# Fitting a minibinder to a putative CbiX protein

The target is a putative cobalamin biosynthesis protein, CbiX, from Acaryochloridaceae, or possibly one domain of it. Its site is built mostly from loops, which mix histidines and charged side chains with hydrophobic patches. The binder is a helical protein of 74 residues.

Target sequence: MSARSAYLLVAHGSRDPRSQAALHQLGHQVKQALQSRGDQSPWVKTATLEFGSVPLKQQICHWGQQLTHIDQLVILPLFLLPGTHVRVDIPDVVTTVRQFLPQSLEIEVRSHLGSHPNLCQILRATMADTDVDRWILLSHGSRYPGGNQPVETLAQQLDAAPAYWSVSPSLRQTVTQMAAQPGLKVGVKPYFLFTGSIIDTISQEVDQLKCDFKHINLTFSSPLEPSAPLVHLIQELITA

Starting binder: QFTPGQERYARKFLRYWLRRRLRKGIKDKPTPEEAAEAYMELGNEEGAAVEDEPEEPVEGYSEEDIDELLEALQ

Modelled complex:
Amino acid sequence: MSARSAYLLVAHGSRDPRSQAALHQLGHQVKQALQSRGDQSPWVKTATLEFGSVPLKQQICHWGQQLTHIDQLVILPLFLLPGTHVRVDIPDVVTTVRQFLPQSLEIEVRSHLGSHPNLCQILRATMADTDVDRWILLSHGSRYPGGNQPVETLAQQLDAAPAYWSVSPSLRQTVTQMAAQPGLKVGVKPYFLFTGSIIDTISQEVDQLKCDFKHINLTFSSPLEPSAPLVHLIQELITA
Amino acid sequence: QFTPGQERYARKFLRYWLRRRLRKGIKDKPTPEEAAEAYMELGNEEGAAVEDEPEEPVEGYSEEDIDELLEALQ
Repeated sequence: MSARSAYLLVAHGSRDPRSQAALHQLGHQVKQALQSRGDQSPWVKTATLEFGSVPLKQQICHWGQQLTHIDQLVILPLFLLPGTHVRVDIPDVVTTVRQFLPQSLEIEVRSHLGSHPNLCQILRATMADTDVDRWILLSHGSRYPGGNQPVETLAQQLDAAPAYWSVSPSLRQTVTQMAAQPGLKVGVKPYFLFTGSIIDTISQEVDQLKCDFKHINLTFSSPLEPSAPLVHLIQELITA
Repeated sequence: QFTPGQERYARKFLRYWLRRRLRKGIKDKPTPEEAAEAYMELGNEEGAAVEDEPEEPVEGYSEEDIDELLEALQ
């Protein structure tokens, strides 16, 4: 008998119902994809660090105690960057819940979603359909030294200029520099998981930038959303 | 020194972070130093959640409480 795994997809959580729906949709699509590969009854759930009905610790304890005939609980952080939540908070939750779950149940935290080398290809594919001369990869941004390096690396791979919502260089600063070339077609790709209020707010800033820089063509692309390529990436991270 | 956009974000972060503390059962008001440390560690990672944060007052905190904490973030 092959070892049986249960899969827990852990996101930050959101008050925005669109983000909540996207997480649910993603979990459902992952379950369907595992079924199509021969797992008749895949154990897949989503959970959140924040804004769930109960704390993540309780979500894991409750579900984990129901996992009869399961050898391994595999936890995938649905995060684009390896911040404090990935490096500290999720591991601490696992350490805490370990003592309340069967010792026979192995618990493993996999590398976060953004660590997959093929994420660049997914982004490139979503950018290729737009008539754009220069891309801006827009992330939230970090004040820690080196904290933006994954975004810088990804932007280089995409041949895009990195920009940040909360730190320099800002979206406005980056667009201002590009606007020195009249007629340039500029695309903004938000490096965020799912739509929500922050995407609405960024979209409003892009609309203002369109008004302020009428000599360039500025477009705003979508964030990362549930899709077959993203589901495939997740399967690779959880079944490896 | 914050730009107006950075100040707006920092205020929303403080509301988010204070509510997070309340959800965790932490009822003691934080020191300005605790807020500054949290902003350094979490402020750059919580972006989407912070932007979703309601503008309504945080239970138990006045706008003057928020203003005092905001100064420590600058």

The structures here are computed, so every effect on binding is a prediction rather than a measurement.

At the start, the binder's helix 1 meets target H12, E50, F51 and H140, and helix 2 rests on target R143 and Y144. The acidic helix 3 runs across the site. Each variant is made from the best design so far, the incumbent, and compared with it.

## Helix 3 and its flanks

With E41→W + E45→L, the binder's predicted affinity falls. Binder E41 only grazes the target, but E45 hydrogen-bonds to the backbone of target T84 and H85, which a leucine side chain cannot do. That makes L45 a suspect, though the variant has no reliable pose and the bulky tryptophan may share the blame.

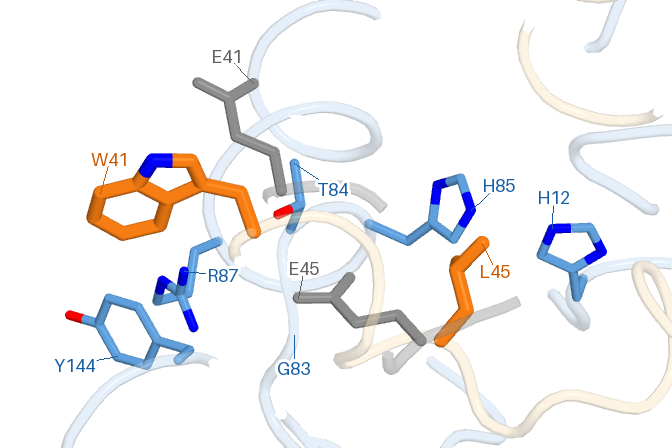
E41→W + E45→L near target T84, H85 and Y144, with old side chains gray, new ones orange and target residues blue. In every panel, a dashed line is a polar contact in that particular model; the text counts only contacts that most of the models share.

The E51→T + D52→E variant is predicted to bind more avidly than the incumbent, and replaces it. Binder position 51 gives up a hydrogen bond to target W165, and the compact threonine sits against S197 and I198. The longer binder E52 lets go of target S197, keeps the bond to S14 and reaches the backbone of R15. The pair seems to divide the surface more comfortably, but neither change can be credited alone.

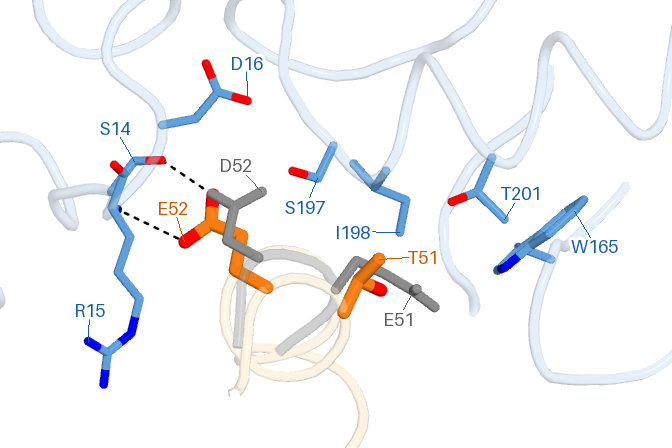
E51→T + D52→E among target S14, R15, W165, S197 and I198.

It would seem that E46→L + A49→K + E53→D leaves predicted affinity far lower. No trustworthy complex emerges, so we can only reason from the old contacts. Leucine cannot reproduce the hydrogen bonds from binder E46 to target H12 and H85, lysine may crowd target F51, and the shorter aspartate may strain the salt bridge to target R15.

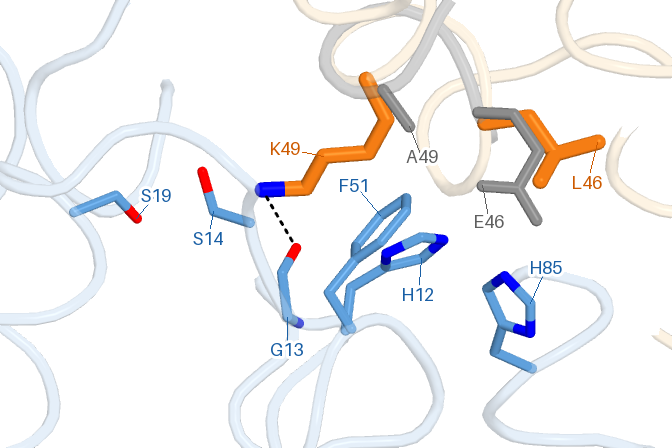
E46→L + A49→K beside target H12, F51 and H85.

## The rim around target E50 and Y144

Under K24→L + E55→D, the computed affinity hardly moves, and the incumbent stays. In this pose binder K24 only brushes target E50, while L24 and either acid at position 55 make no lasting contact, so there is apparently little to lose.

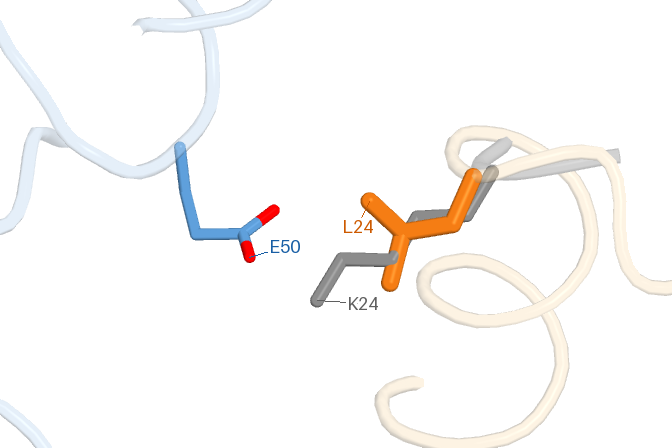
K24→L near target E50.

Against the target, the E41→H form is predicted to perform on a par with the incumbent, and is not kept. A hydrogen bond from the binder's backbone to target T84 gives way to histidine packing against target Y144, plausibly an even trade.

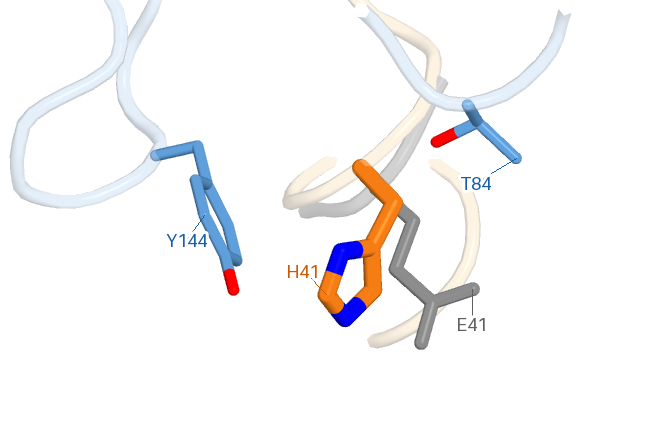
E41→H with target T84 and Y144.

The expected effect of R20→N on affinity is strongly beneficial, and this variant becomes the incumbent. Binder R20 has a salt bridge to target E50, whereas the short asparagine merely skims target F51. The pose shifts: binder K24 takes up E50, Y9 gains a hydrogen bond to target H140, and M40 settles against target R143, while N44 and E45 shed some contacts. The gain probably comes from this reseating more than from anything asparagine touches.

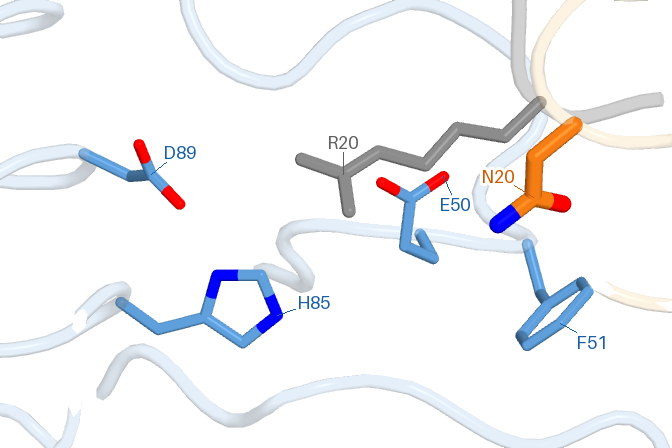
R20→N near target E50, F51, H85 and D89.

With T3→S + N20→R + T51→E, modelled affinity falls sharply. Binder position 3 stays out of contact. The restored arginine reclaims target E50, and binder K24 loses its bridge. Glutamate at 51 still touches target I198 but lacks the threonine's hydrogen bonds to S197 and the I198 backbone. Either reversion could be costly.

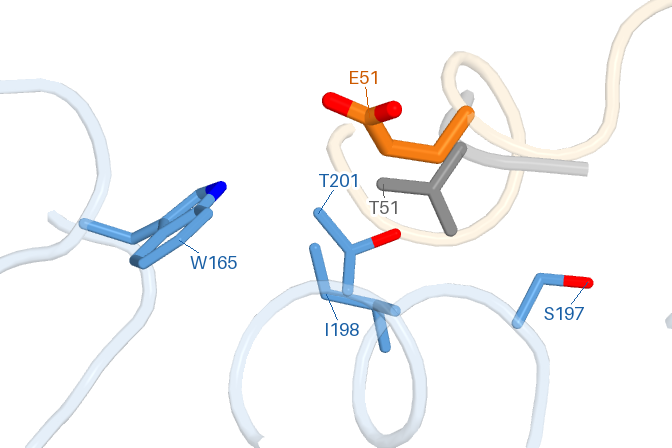
T51→E beside target W165, S197, I198 and T201.

The N20→R + D28→E variant is expected to bind far less avidly than the incumbent. Neither acid at binder position 28 engages the target, which points to the arginine. It bridges to target E50 and D89, yet binder K24 again loses E50, L42 leaves target H140, and N44 leaves target L81. Attractive salt bridges evidently need not repay a disturbance elsewhere.

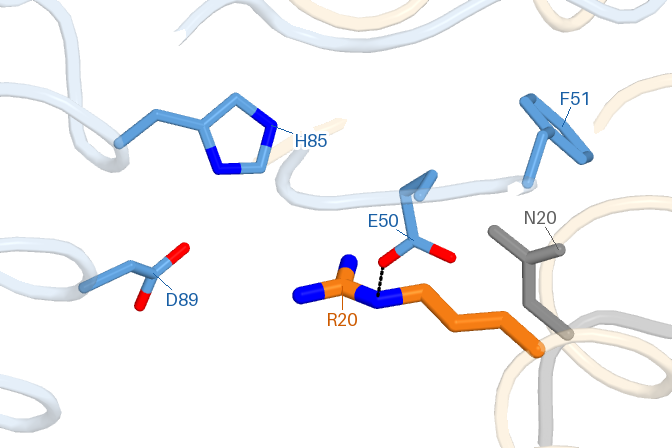
N20→R with target E50, F51, H85 and D89.

## Around target H12 and H140

It would seem that Y9→N + A49→M + T51→S leaves computed affinity much lower, and the binder cannot be placed with confidence. Asparagine lacks the ring that binder Y9 lays against target H140 and S166. Serine drops a methyl group beside target I198, and methionine adds bulk near target H12 and G13. Any of these might contribute.

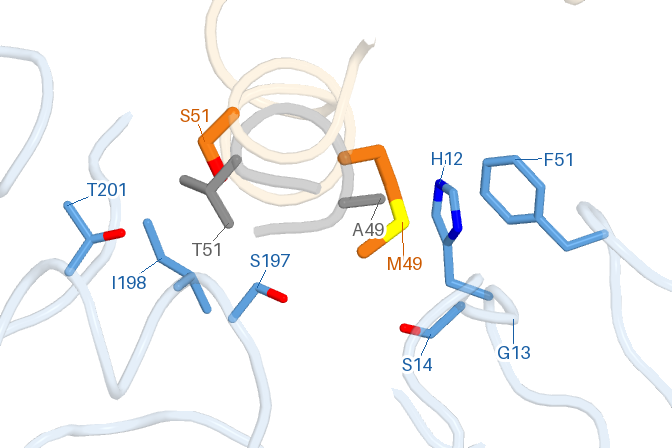
A49→M + T51→S near target H12, G13, F51, S197 and I198.

Under E41→A + E45→H + L73→K, predicted affinity moves steeply downward. By now binder E45 lies against target H12 and F79 and hydrogen-bonds to the L80 backbone. Histidine preserves all of that and adds target L193, while binder position 41 remains marginal and 73 makes no steady contact. Binder M40 loses its packing with target Y144, and A48 with target F192, but the contacts do not clearly explain so large a drop.

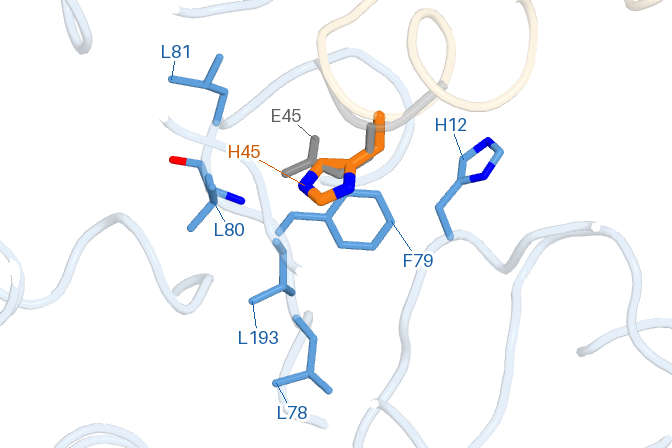
E45→H among target H12, F79, L80 and L193.

The G47→S + A48→R + L73→I form is expected to perform far worse than the incumbent. Binder A48 nestles against target F192 and I198, and arginine swaps that packing for a hydrogen bond to the target L193 backbone. Binder S47 picks up target H140 and I198, and the binder's I73 backbone bonds to target R143. Meanwhile binder Y16 slips off target F51 and the K24 bridge breaks. Extra bulk in helix 3 may be unseating helix 1.

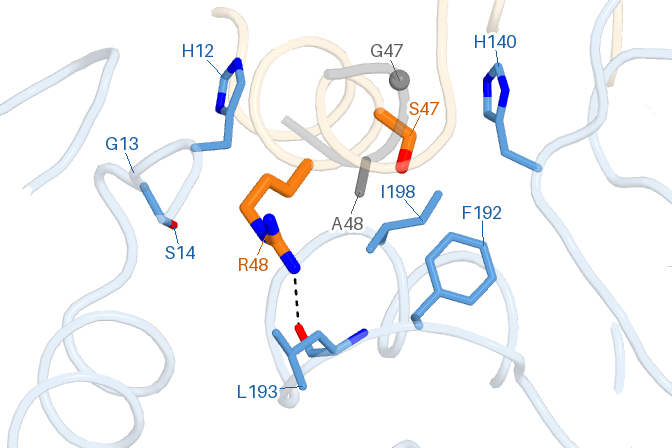
G47→S + A48→R near target H140, F192, L193 and I198.

The predicted effect of Y9→T on affinity is detrimental. The binder's tyrosine hydrogen-bonds to target H140 and leans on both H140 and S166, whereas threonine holds on to neither. Since this change comes alone, it is good evidence that a long aromatic side chain with a polar tip suits the position.

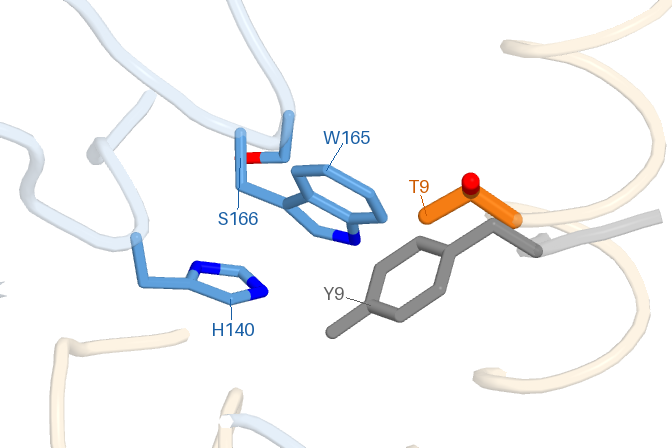
Y9→T near target H140, W165 and S166.

With R23→E + E45→L + L73→R, computed affinity falls a long way, and no dependable pose remains. Binder R23 pairs with target E50, so reversing its charge should bring repulsion there. Leucine at 45 again removes a side chain able to bond to the target backbone. Binder L73 has no contact to lose, though the three effects cannot be separated.

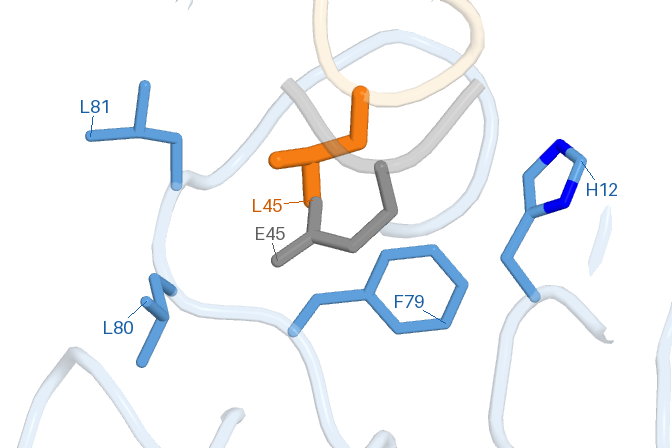
E45→L beside target H12, F79, L80 and L81.

## The binder's loop after helix 2 and the target's E50 edge

The N20→R + L42→V + E53→Y variant is predicted to bind less avidly than the incumbent. Valine keeps the contact with target H140, and tyrosine exchanges a salt bridge to target R15 for packing against R15 and F51. Once more binder R20 bridges to target E50 and K24 loses it. A new bridge from binder E41 to target R87 apparently does not compensate.

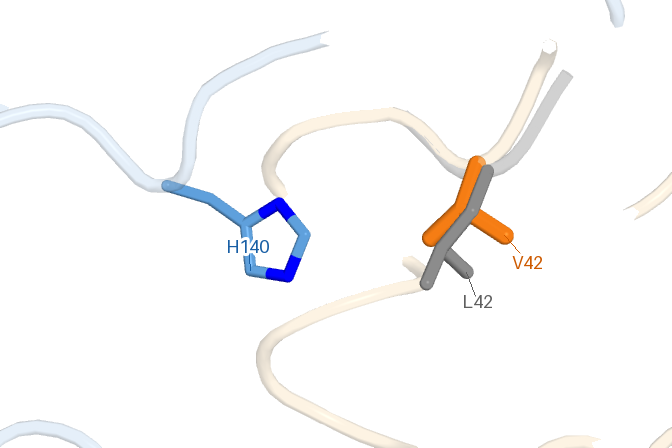
L42→V against target H140.

It would seem that N20→R + E41→H + G43→D leaves predicted affinity higher, and all three changes are carried forward. This time binder R20 rests against target E50 without a salt bridge, and K24 keeps its own. Binder H41 packs against target T84 and Y144, D43 lightly touches target L81, G83 and H140 to S142, and the binder's M40 backbone gains hydrogen bonds to target S142 and R143.

Arginine at 20 can therefore be accommodated, perhaps as long as it does not displace K24. Since E41→H is predicted to be neutral in an earlier background, it is tempting to credit D43 with steadying a flexible glycine-containing loop, but no variant isolates it.

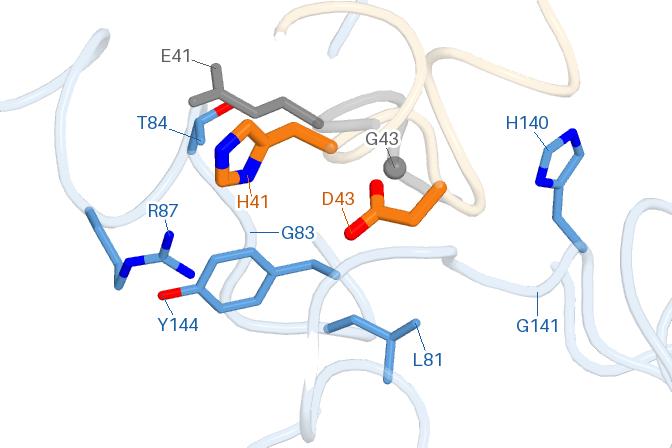
E41→H + G43→D among target L81, T84, H140, G141 and Y144.

Under R23→E + E46→R, modelled affinity moves far downward, and the incumbent stands. Binder position 23 loses its bridge to target E50 and its packing against F51. Binder position 46 leaves target H12 and H85 for T84 and a salt bridge to D89. Binder Y16 and T51 lose packing too, suggesting that the two charge reversals together disturb the wider fit.

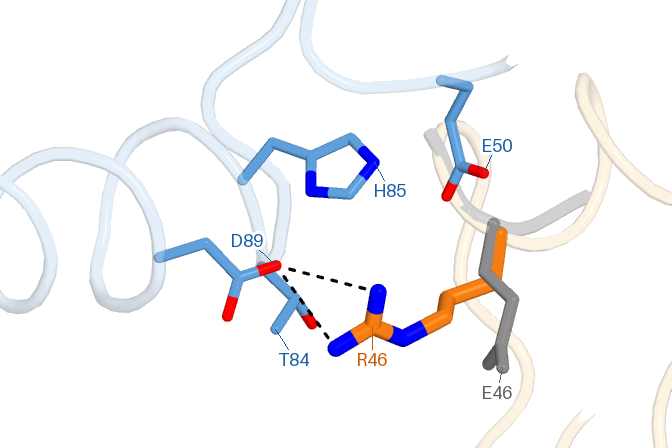
E46→R near target E50, T84, H85 and D89, with the old binder laid onto the new pose.

## The interface as a whole

The best design is the N20→R + E41→H + G43→D variant, which has a confidently modelled interface and is predicted to bind far better than the start. With position 20 back at arginine, its net changes are E41→H + G43→D + E51→T + D52→E.

Final binder: QFTPGQERYARKFLRYWLRRRLRKGIKDKPTPEEAAEAYMHLDNEEGAAVTEEPEEPVEGYSEEDIDELLEALQ

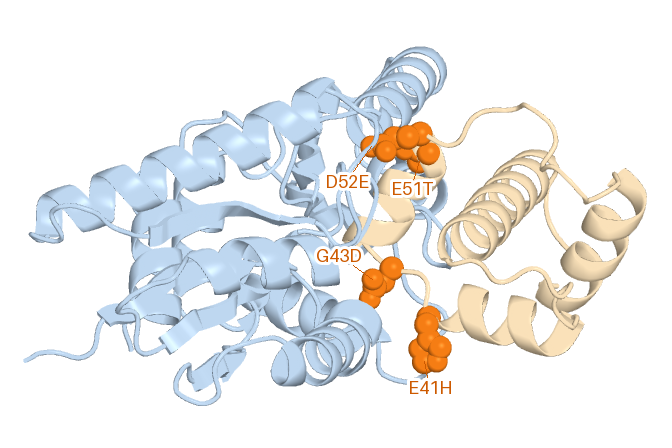
The final complex, with the target pale blue, the binder pale orange and side chains that differ from the start as orange spheres.

On the binder's helix 1, the predictions favor tyrosine at 9 for target H140, and positive side chains at 23 and 24 for target E50, with position 20 leaving room for the K24 bridge. Binder Y16, Y39, M40 and N44 also carry the interface, though they are never varied, and H41 and D43 are supported only in combination.

Along helix 3 and just beyond, the models favor glutamates at 45 and 46 near target H12, small residues at 47 to 49, threonine at 51 for target S197 and I198, and glutamates at 52 and 53 for target S14 and R15. Much of this rests on grouped changes. Within that limit, the predictions argue against shortening binder Y9, putting leucine at 45 or 46, crowding the middle of helix 3, or reversing the charges at 23 and 46.